The target was hydroxyethylthiazole kinase from Bacillota.

Target sequence: AVTEENLEEGIEFAKAFAKKAGCIVAITGAIDLVSDADRCYVIRNGRPEMGKITGTGCQLSGMMTAFLTANPEQKLEAAAAAVCTMGLAGEIGWSYMQKGDGNATYRNRIIDAIYNMDKETLDKGAKYEIR

Starting minibinder sequence: MHIEFELGGEELEIDIDIDEDGPVSIVSFLRVDDITVFVAVVNGDLVIIIFDDDDRIVIRDVEEIDDNRVLITLERPDGSELIFDLRLDN

Folding the sequences together gives this model.
Amino acid sequence: AVTEENLEEGIEFAKAFAKKAGCIVAITGAIDLVSDADRCYVIRNGRPEMGKITGTGCQLSGMMTAFLTANPEQKLEAAAAAVCTMGLAGEIGWSYMQKGDGNATYRNRIIDAIYNMDKETLDKGAKYEIR
Amino acid sequence: MHIEFELGGEELEIDIDIDEDGPVSIVSFLRVDDITVFVAVVNGDLVIIIFDDDDRIVIRDVEEIDDNRVLITLERPDGSELIFDLRLDN
């Protein structure tokens, strides 16, 4: 996982991996990285509670398809937006959790937050830098 | 494309057809300890998602063996090593 303590090594790894494999690589953790060979988005959205929910990787892949389809000439930016959306959805979904709610409810809150996400919400809530 | 992953002694082999323009396909995944690696093809682009549930694994070293192979040494919180061996056969 990428944290503040290993951030620089994580960025170097992400770029080298993406270059070698010829891909966009996403590394999720406390800090998310989304990288191609040249640039790495460092994304700080999300909640620690998301780590207990299964299926988020599959959802992220689906969101990347939608974002990449909408932005075929800005593939890295589209992939980063998908990761930001996932993390921000985790934040929004958490804000609706109530006493007694569990992971099944949290998963559904995240799904609803993704469904309702719009450009303005993402622009205001995304926490990223480009390295 | 042929991709082989080895992580902590577990191995996954994948043949990927990235020429197809189409929806997302999650081709495969590998889980060792708290690390999950998803391999996906998204509208003809290879996307690799590395999901680390522990949040504490540290990247120690990246070594390019040759044009088709890279080794990544990861360090667990207890100081032990986990080797991620990525091999690509185009």
């Amino acid at each position: 996982a990428v944290t503040e303590e290993n951030l620089e090594e994580g960025i170097e790894f992400a770029k080298a991996f993406a270059k070698k494999a010829g891909c966009i690589v996403a590394i999720t953790g406390a800090i998310d990285l989304v990288s191609d060979a040249d640039r790495c988005y460092v994304i700080r959205n999300g909640r620690p509670e998301m780590g207990k929910i299964t299926g988020t990787g599959c959802q992220l892949s689906g969101m990347m398809t939608a974002f990449l389809t909408a932005n075929p000439e800005q593939k890295l930016e589209a992939a980063a937006a998908a990761v930001c959306t996932m993390g921000l959805a985790g934040e929004i979904g958490w804000s609706y959790m109530q006493k007694g709610d569990g992971n099944a409810t949290y998963r559904n809150r995240i799904i609803d937050a993704i469904y309702n996400m719009d450009k303005e919400t993402l622009d205001k809530g995304a926490k990223y830098e480009i390295r | 494309m042929h991709i082989e992953f080895e992580l902590g002694g577990e191995e996954l082999e994948i043949d990927i057809d990235i020429d197809e323009d189409g929806p997302v396909s999650i081709v495969s995944f590998l889980r060792v300890d708290d690390i999950t690696v998803f391999v996906a093809v998204v509208n003809g682009d290879l996307v690799i998602i590395i999901f680390d549930d522990d949040d504490r694994i540290v990247i120690r070293d990246v070594e390019e063996i040759d044009d088709n192979r890279v080794l990544i040494t990861l360090e667990r919180p207890d100081g032990s090593e986990l080797i991620f061996d990525l091999r690509l056969d185009n």

All structures here were computed, and every verdict on binding is a prediction drawn from a modelled interface rather than a measurement.

## Variant 1: D52->H

The binder change D52->H was predicted to be damaging. In the starting design, D52 lay on binder strand 5, which paired with the target strand running from I24 to T28. It rested against target A1 and hydrogen-bonded to that residue's backbone. With histidine, the complex could not be modelled reliably, so the new contacts are unknown. A bulkier, mostly neutral ring may be a poor substitute for a short carboxylate here. The starting design remained the current lead.

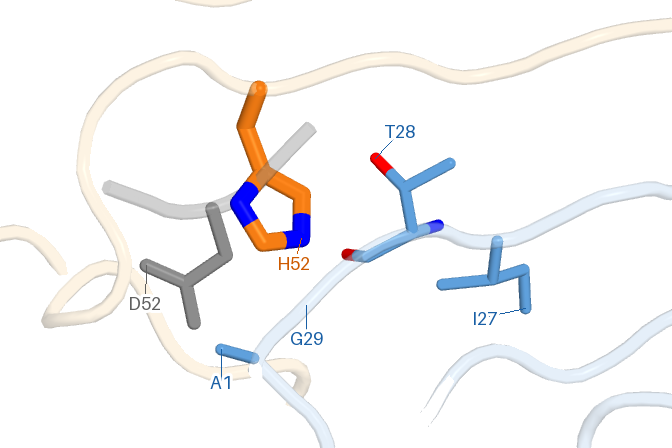
D52->H near target A1, I27, T28 and G29, with the old side chain gray, the new one orange and target residues blue. The close-ups each come from a single predicted structure, whose polar contacts are dashed; the discussion ignores those that don't recur across predictions.

## Variant 2: D45->Q and F51->Y

Together, D45->Q and F51->Y outperformed the starting design in silico. Both sat on strand 5. Glutamine gave up the salt bridge from D45 to target K75, but stayed against that lysine and also reached target I24. Nearby, binder N43 gained a backbone hydrogen bond to K75.

F51 had leaned on target T28. Tyrosine kept that contact, extended to target T56 and G57, and hydrogen-bonded to T56. A ring tipped with a hydroxyl plausibly suits this threonine-lined surface, although neither change was tested alone. Both were carried forward.

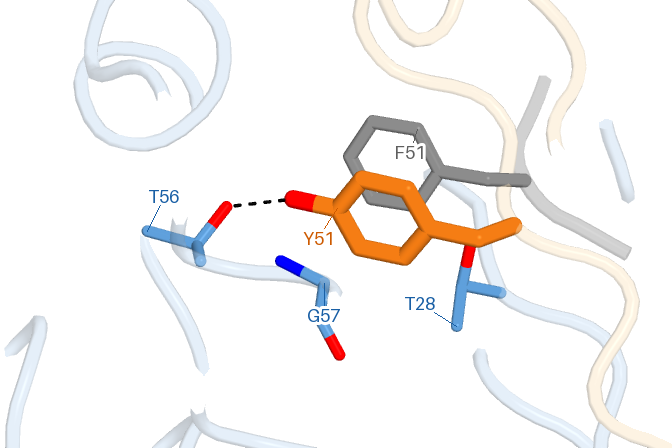
F51->Y beside target T28, T56 and G57.

## Variant 3: V47->R and D54->E

Combining V47->R with D54->E was predicted to be severely damaging. V47, on strand 5, had lightly brushed target I24, M64 and L68, while the loop residue D54 had only grazed target G51. No dependable binding pose emerged for the variant. A long, charged arginine among those hydrophobic residues is the likelier problem, but the glutamate cannot be cleared. Neither change was kept.

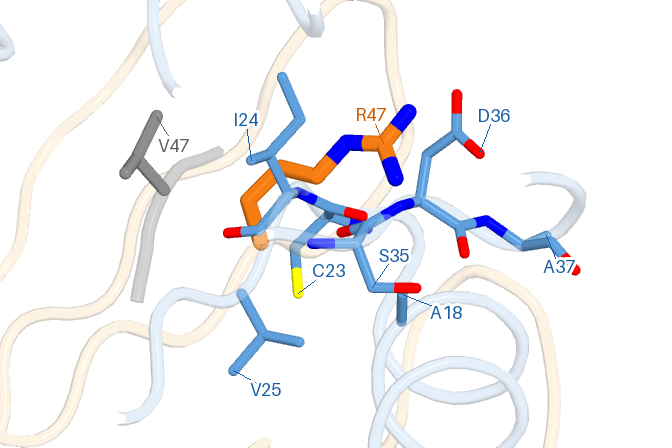
V47->R, with the variant overlaid on the earlier design's pose, near target C23, I24 and V25.

## Variant 4: S25->V and F29->Q

With S25->V and F29->Q, the design outperformed the current lead in silico by a wide margin. Neither original residue, both on strand 3, had made lasting contact with the target. V25 now rested on target T65, and Q29 just reached target C58. Elsewhere, binder V47 settled against target M64 and binder Y51 against target L60, while some peripheral contacts, including those of binder D67 and L88 with target K20, fell away.

Valine favors strands and offers a nonpolar surface to threonine's methyl group, while glutamine may suit a position with little to bury. Their separate contributions are unknown, and both joined the current lead.

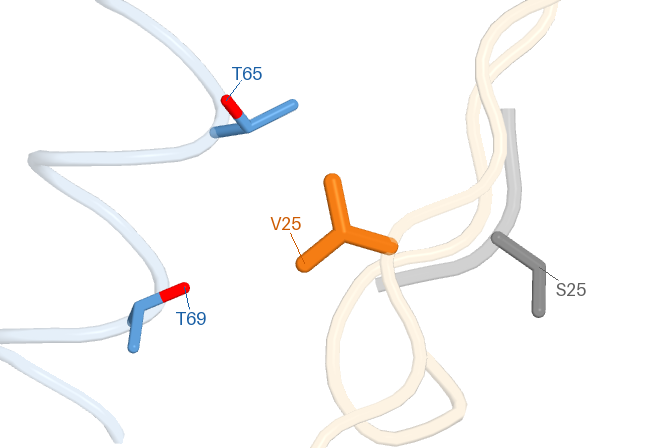
S25->V beside target T65 and T69.

## Variant 5: R56->E

R56->E was predicted to be tolerated, leaving the design about level with the current lead. Either side chain in this binder loop only skimmed target A1, though binder V47 lost its contact with target M64. That a charge reversal mattered so little suggests the side chain contributes little to the interface. R56 was retained.

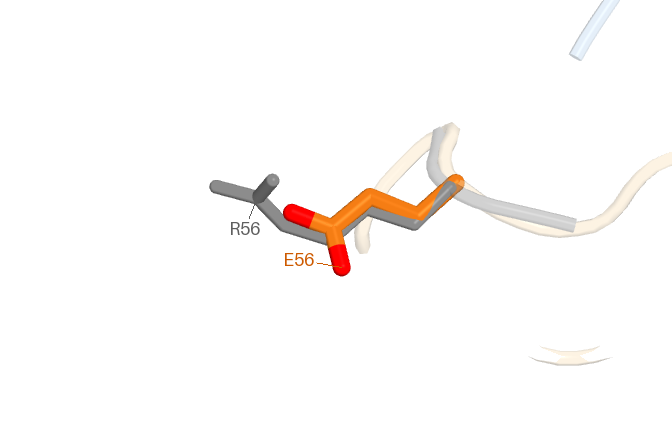
R56->E, with no target residue near enough to be drawn.

## Variant 6: D52->N and D53->E

The pair D52->N and D53->E underperformed in silico. Asparagine preserved the backbone hydrogen bond that D52 now made to target T28, and E53, like D53, hardly met target G51. Binder I50 lost a hydrogen bond to T28 and binder V62 left target F17, though contacts with target F13 and K20 appeared. The changed residues' own contacts do not explain the decline, and both aspartates stayed.

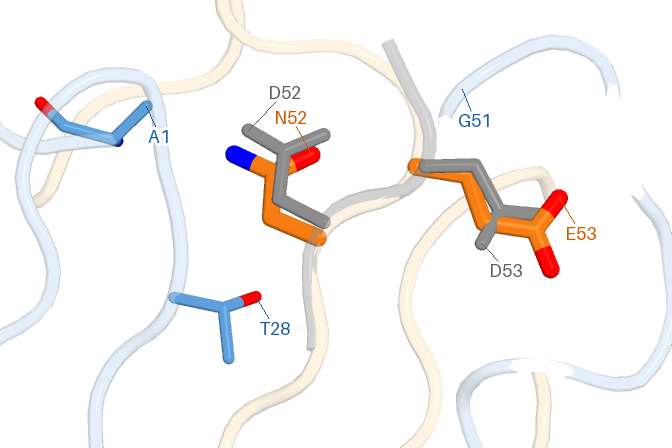
D52->N and D53->E near target A1, T28 and G51.

## Variant 7: Q45->Y, I49->L and Y51->Q

Three changes on strand 5, Q45->Y, I49->L and Y51->Q, were together predicted to be highly damaging. Y45 kept the contacts with target I24 and K75. L49 still met target A26, L60 and S61, but no longer reached M64 as isoleucine had. Q51 made only faint contact with target T28, T56 and G57, losing both the hydrogen bond to T56 and the contact with L60.

A flexible amide cannot cover a surface as a flat ring does, so thinner packing at positions 49 and 51 is a reasonable explanation. All three changes were dropped.

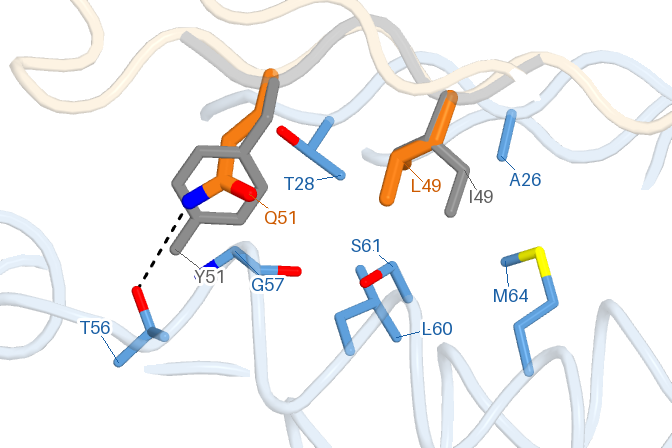
I49->L and Y51->Q among target A26, T28, T56, G57, L60, S61 and M64.

## Variant 8: Q29->L

On its own, Q29->L underperformed the current lead in silico. Glutamine's light touch on target C58 disappeared, and leucine found no stable partner. Contacts shifted elsewhere too, with binder V47 leaving target M64 and binder I50 losing a hydrogen bond to target T28. Like the original phenylalanine, leucine offered hydrophobic surface that the target did not use, which may favor a polar residue here. Q29 stayed.

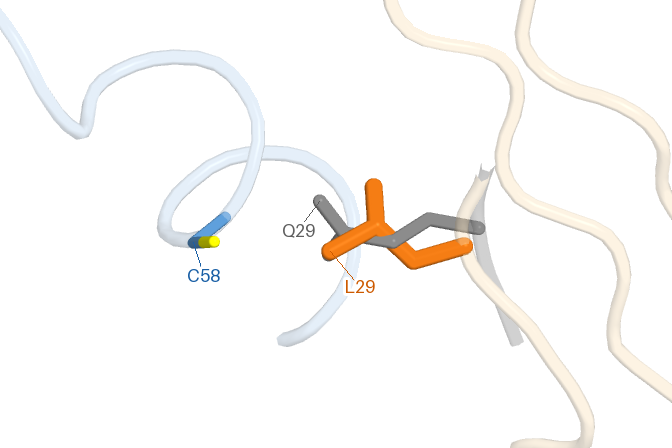
Q29->L near target C58.

## Variant 9: V27->I and L46->A

A large drop in predicted binding followed V27->I and L46->A. On strand 3, isoleucine brushed target S61 and T65 just as valine had. On strand 5, alanine kept the backbone pairing with target I24 but lost leucine's contact with target C23. Removing that hydrophobic cover is the more visible cost, though it was not isolated. New contacts from binder V47 and D55 did not compensate, and the current lead stood.

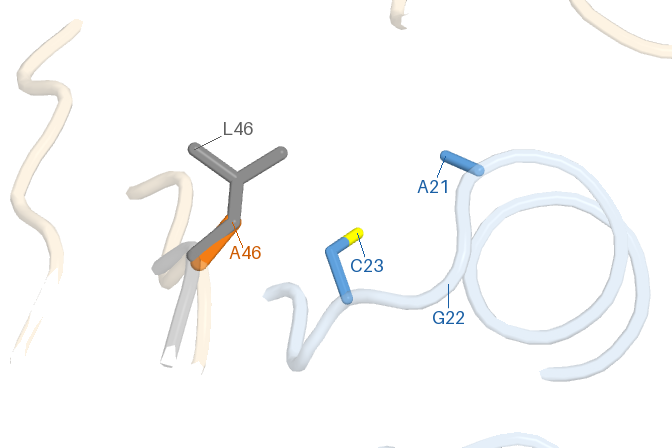
L46->A beside target A21, G22 and C23.

## Variant 10: I48->R and I57->V

I48->R and I57->V were jointly predicted to be very damaging. I48 had occupied the middle of the paired strand, with its backbone bonded to target I24 and A26 and its side chain against target F17 and C23. I57, in a loop, had bonded to target A1 through its backbone, which valine could also do in principle. The variant's placement was too uncertain to read contacts from. Putting a charge into the hydrophobic site at position 48 seems the more probable cause. Both changes were discarded.

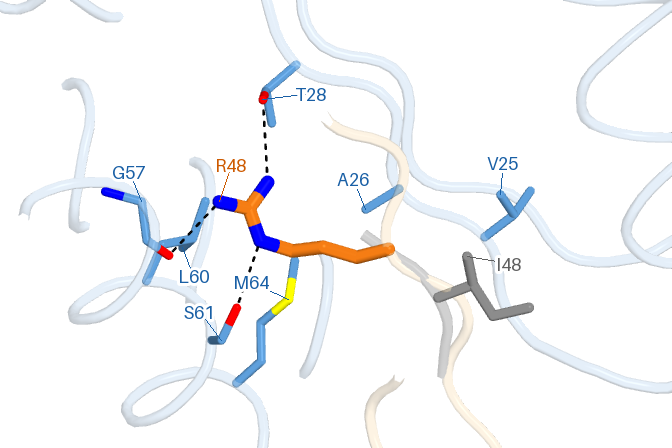
I48->R, shown with target V25, A26, T28, G57, L60, S61 and M64.

## Variant 11: Y51->H

The single change Y51->H was predicted to be damaging. Histidine hydrogen-bonded to both target T28 and T56 and still touched G57, but it lacked tyrosine's packing against T28, T56 and L60. Binder I50 also lost a hydrogen bond to T28. Extra polar bonding from this side chain apparently could not replace the coverage of the larger ring, in keeping with the glutamine in variant 7. Y51 was kept.

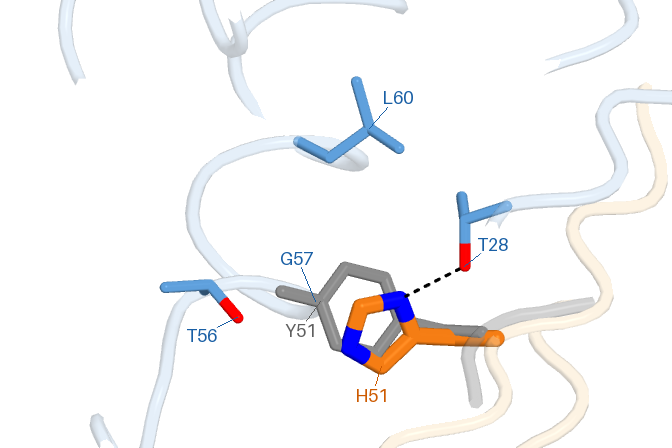
Y51->H among target T28, T56, G57 and L60.

## Variant 12: V62->M

V62->M outperformed the current lead in silico. From strand 6, valine had touched F13 and F17 on a target helix. Methionine held both and added A16, while binder I72 regained F13 and binder F84 lost F17. A longer, flexible hydrophobic side chain can mold itself around aromatic rings, which probably let it fill this patch better. The variant became the current lead.

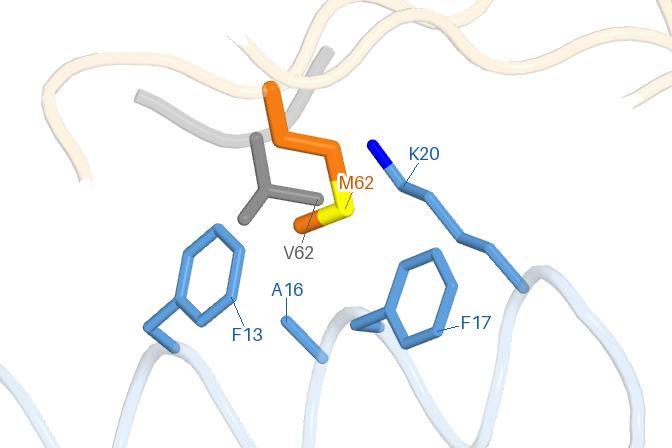
V62->M beside target F13, A16, F17 and K20.

## Variant 13: E64->V and I72->V

Predicted binding was essentially unchanged by E64->V and I72->V. On strand 6, V64 lay against target K20, which glutamate had only grazed. On strand 7, V72 maintained isoleucine's contacts with target F13 and F17. Both changes may have been tolerated, or small effects may have cancelled. Neither was adopted at this point.

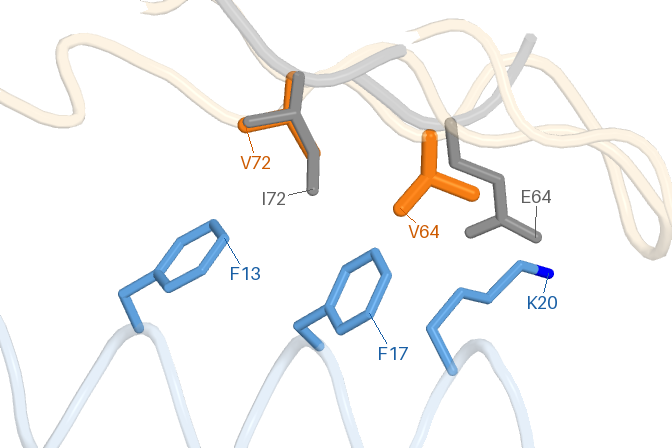
I72->V and E64->V near target F13, F17 and K20.

## Variant 14: D67->E

Lengthening a loop side chain with D67->E was predicted to be tolerated, with no real gain. D67 had no persistent target contact in the current lead, and glutamate came only fleetingly near target K20. Opposite charges that meet loosely at a solvent-exposed rim often add little. D67 remained.

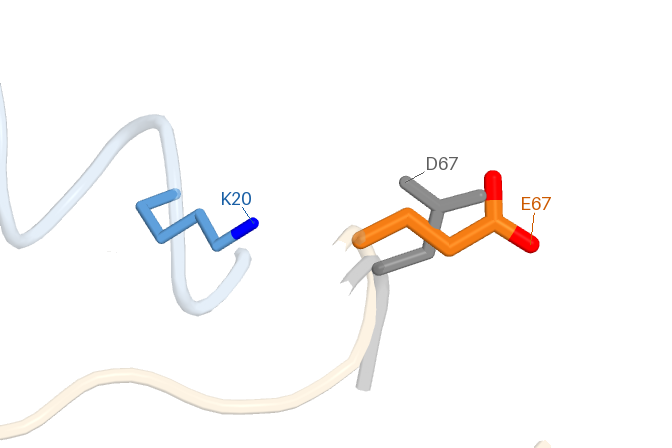
D67->E near target K20.

## Variant 15: N43->R, L46->F and I50->V

The variant carrying N43->R, L46->F and I50->V underperformed heavily in silico. Loop residue N43 had lightly touched target T69 and K75, whereas arginine bonded to the T69 backbone and lay against T69 and P72. F46 added target A21 to the contact with C23. V50 kept the strand pairing with target A26 and T28 and touched I27, but lost a further hydrogen bond to T28.

Binder Y51 also left target L60, and binder V70 left target F17. The contacts do not clearly account for so large a decline, though bulk at the rim may have disturbed the central fit. None of the changes was kept.

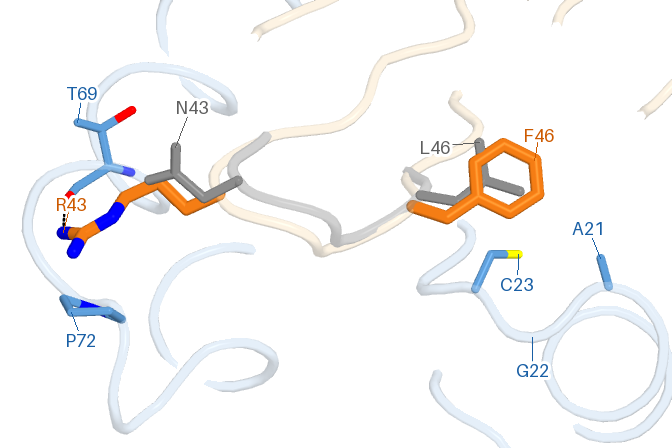
L46->F and N43->R near target A21, G22, C23, T69 and P72.

## Variant 16: L46->R, I57->P and V58->K

L46->R, I57->P and V58->K were predicted to be severely damaging as a set. L46 had covered target C23, I57 had paired with the backbone of target A1, and V58 had only brushed A1. Modelling gave no trustworthy arrangement of the complex. Arginine would put a charge on a nonpolar contact, and proline has no backbone NH to donate, so either could be responsible, and a role for the lysine cannot be excluded. The current lead was unchanged.

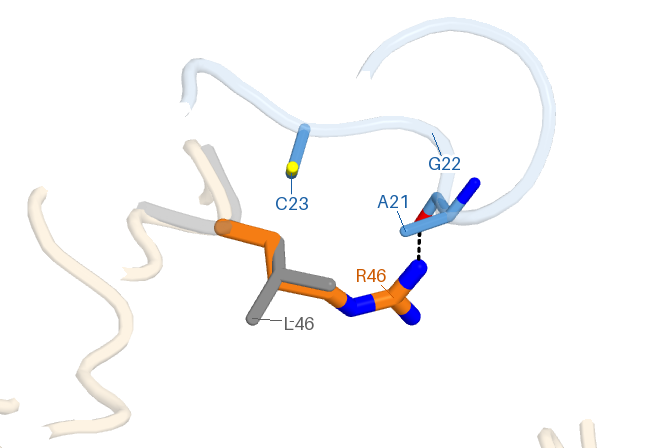
L46->R beside target A21, G22 and C23.

## Variant 17: A40->Q, I72->V and L74->M

The combination of A40->Q, I72->V and L74->M was predicted to be advantageous. On strand 4, A40 had scarcely reached target T65. Glutamine spanned the gap to that helix, hydrogen-bonding to S61 and T65 and resting against S61. V72 kept its contacts with target F13 and F17, and neither residue at position 74 engaged the target. Binder I49 regained target L60, and binder F84 regained F17.

An amide is well suited to serine and threonine hydroxyls, making Q40 the most plausible contributor, though it was not tested alone. All three changes were carried forward.

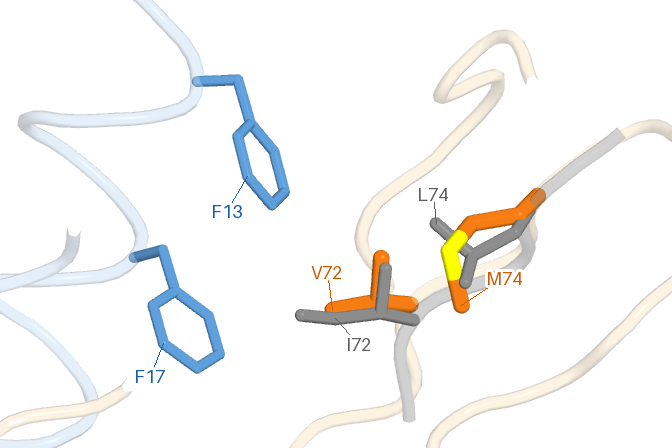
I72->V and L74->M, shown with target F13 and F17.

## Variant 18: S28->P and M62->V

Against the current lead, S28->P with M62->V underperformed sharply in silico. Position 28 made no sustained target contact with either residue, but proline could distort strand 3. Returning to valine at position 62 gave up target A16, reversing the change made in variant 12, although a backbone hydrogen bond to target K20 appeared. Binder Q40 shifted its packing from target S61 to M64, and binder I49 lost target L60. Both changes may have contributed, and both were rejected.

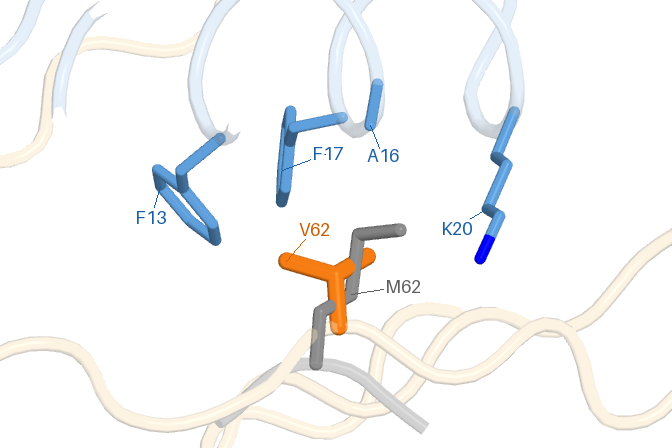
M62->V beside target F13, A16, F17 and K20.

## The resulting design

Variant 17 was the best overall, with a confidently modelled interface and far better predicted binding than the start. It carried S25->V, F29->Q, A40->Q, D45->Q, F51->Y, V62->M, I72->V and L74->M.

Final sequence: MHIEFELGGEELEIDIDIDEDGPVVIVSQLRVDDITVFVQVVNGQLVIIIYDDDDRIVIRDMEEIDDNRVLVTMERPDGSELIFDLRLDN

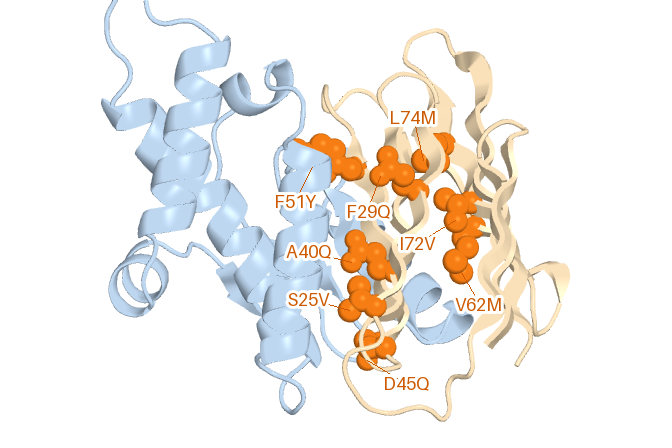
The whole final complex, with the target pale blue, the binder pale orange and side chains that differ from the start as orange spheres.

The predictions favored a binder whose strand 5 pairs, through the backbones of L46, I48 and I50, with target I24, A26 and T28. Hydrophobic side chains flanked this pairing. Binder L46 and I48 covered target C23, V47 and I49 met target M64, and I48, I59, M62 and V72 gathered around target F13 and F17, where methionine did better than valine at position 62.

Near the target's hydroxyl groups, the favored designs combined packing with hydrogen bonding, using tyrosine at binder position 51 for target T56 and glutamine at 40 for target S61 and T65, with V25 also against T65. Glutamine was preferred to leucine at binder position 29, and aspartate remained the best-supported choice at 52. Changes at binder positions 56, 64 and 67 made little predicted difference.

The predictions argued against smaller polar replacements for Y51. They also cautioned against arginine at binder positions 46 to 48, shrinking or enlarging L46, and proline at 28 or 57, although each of those was tried only alongside other changes.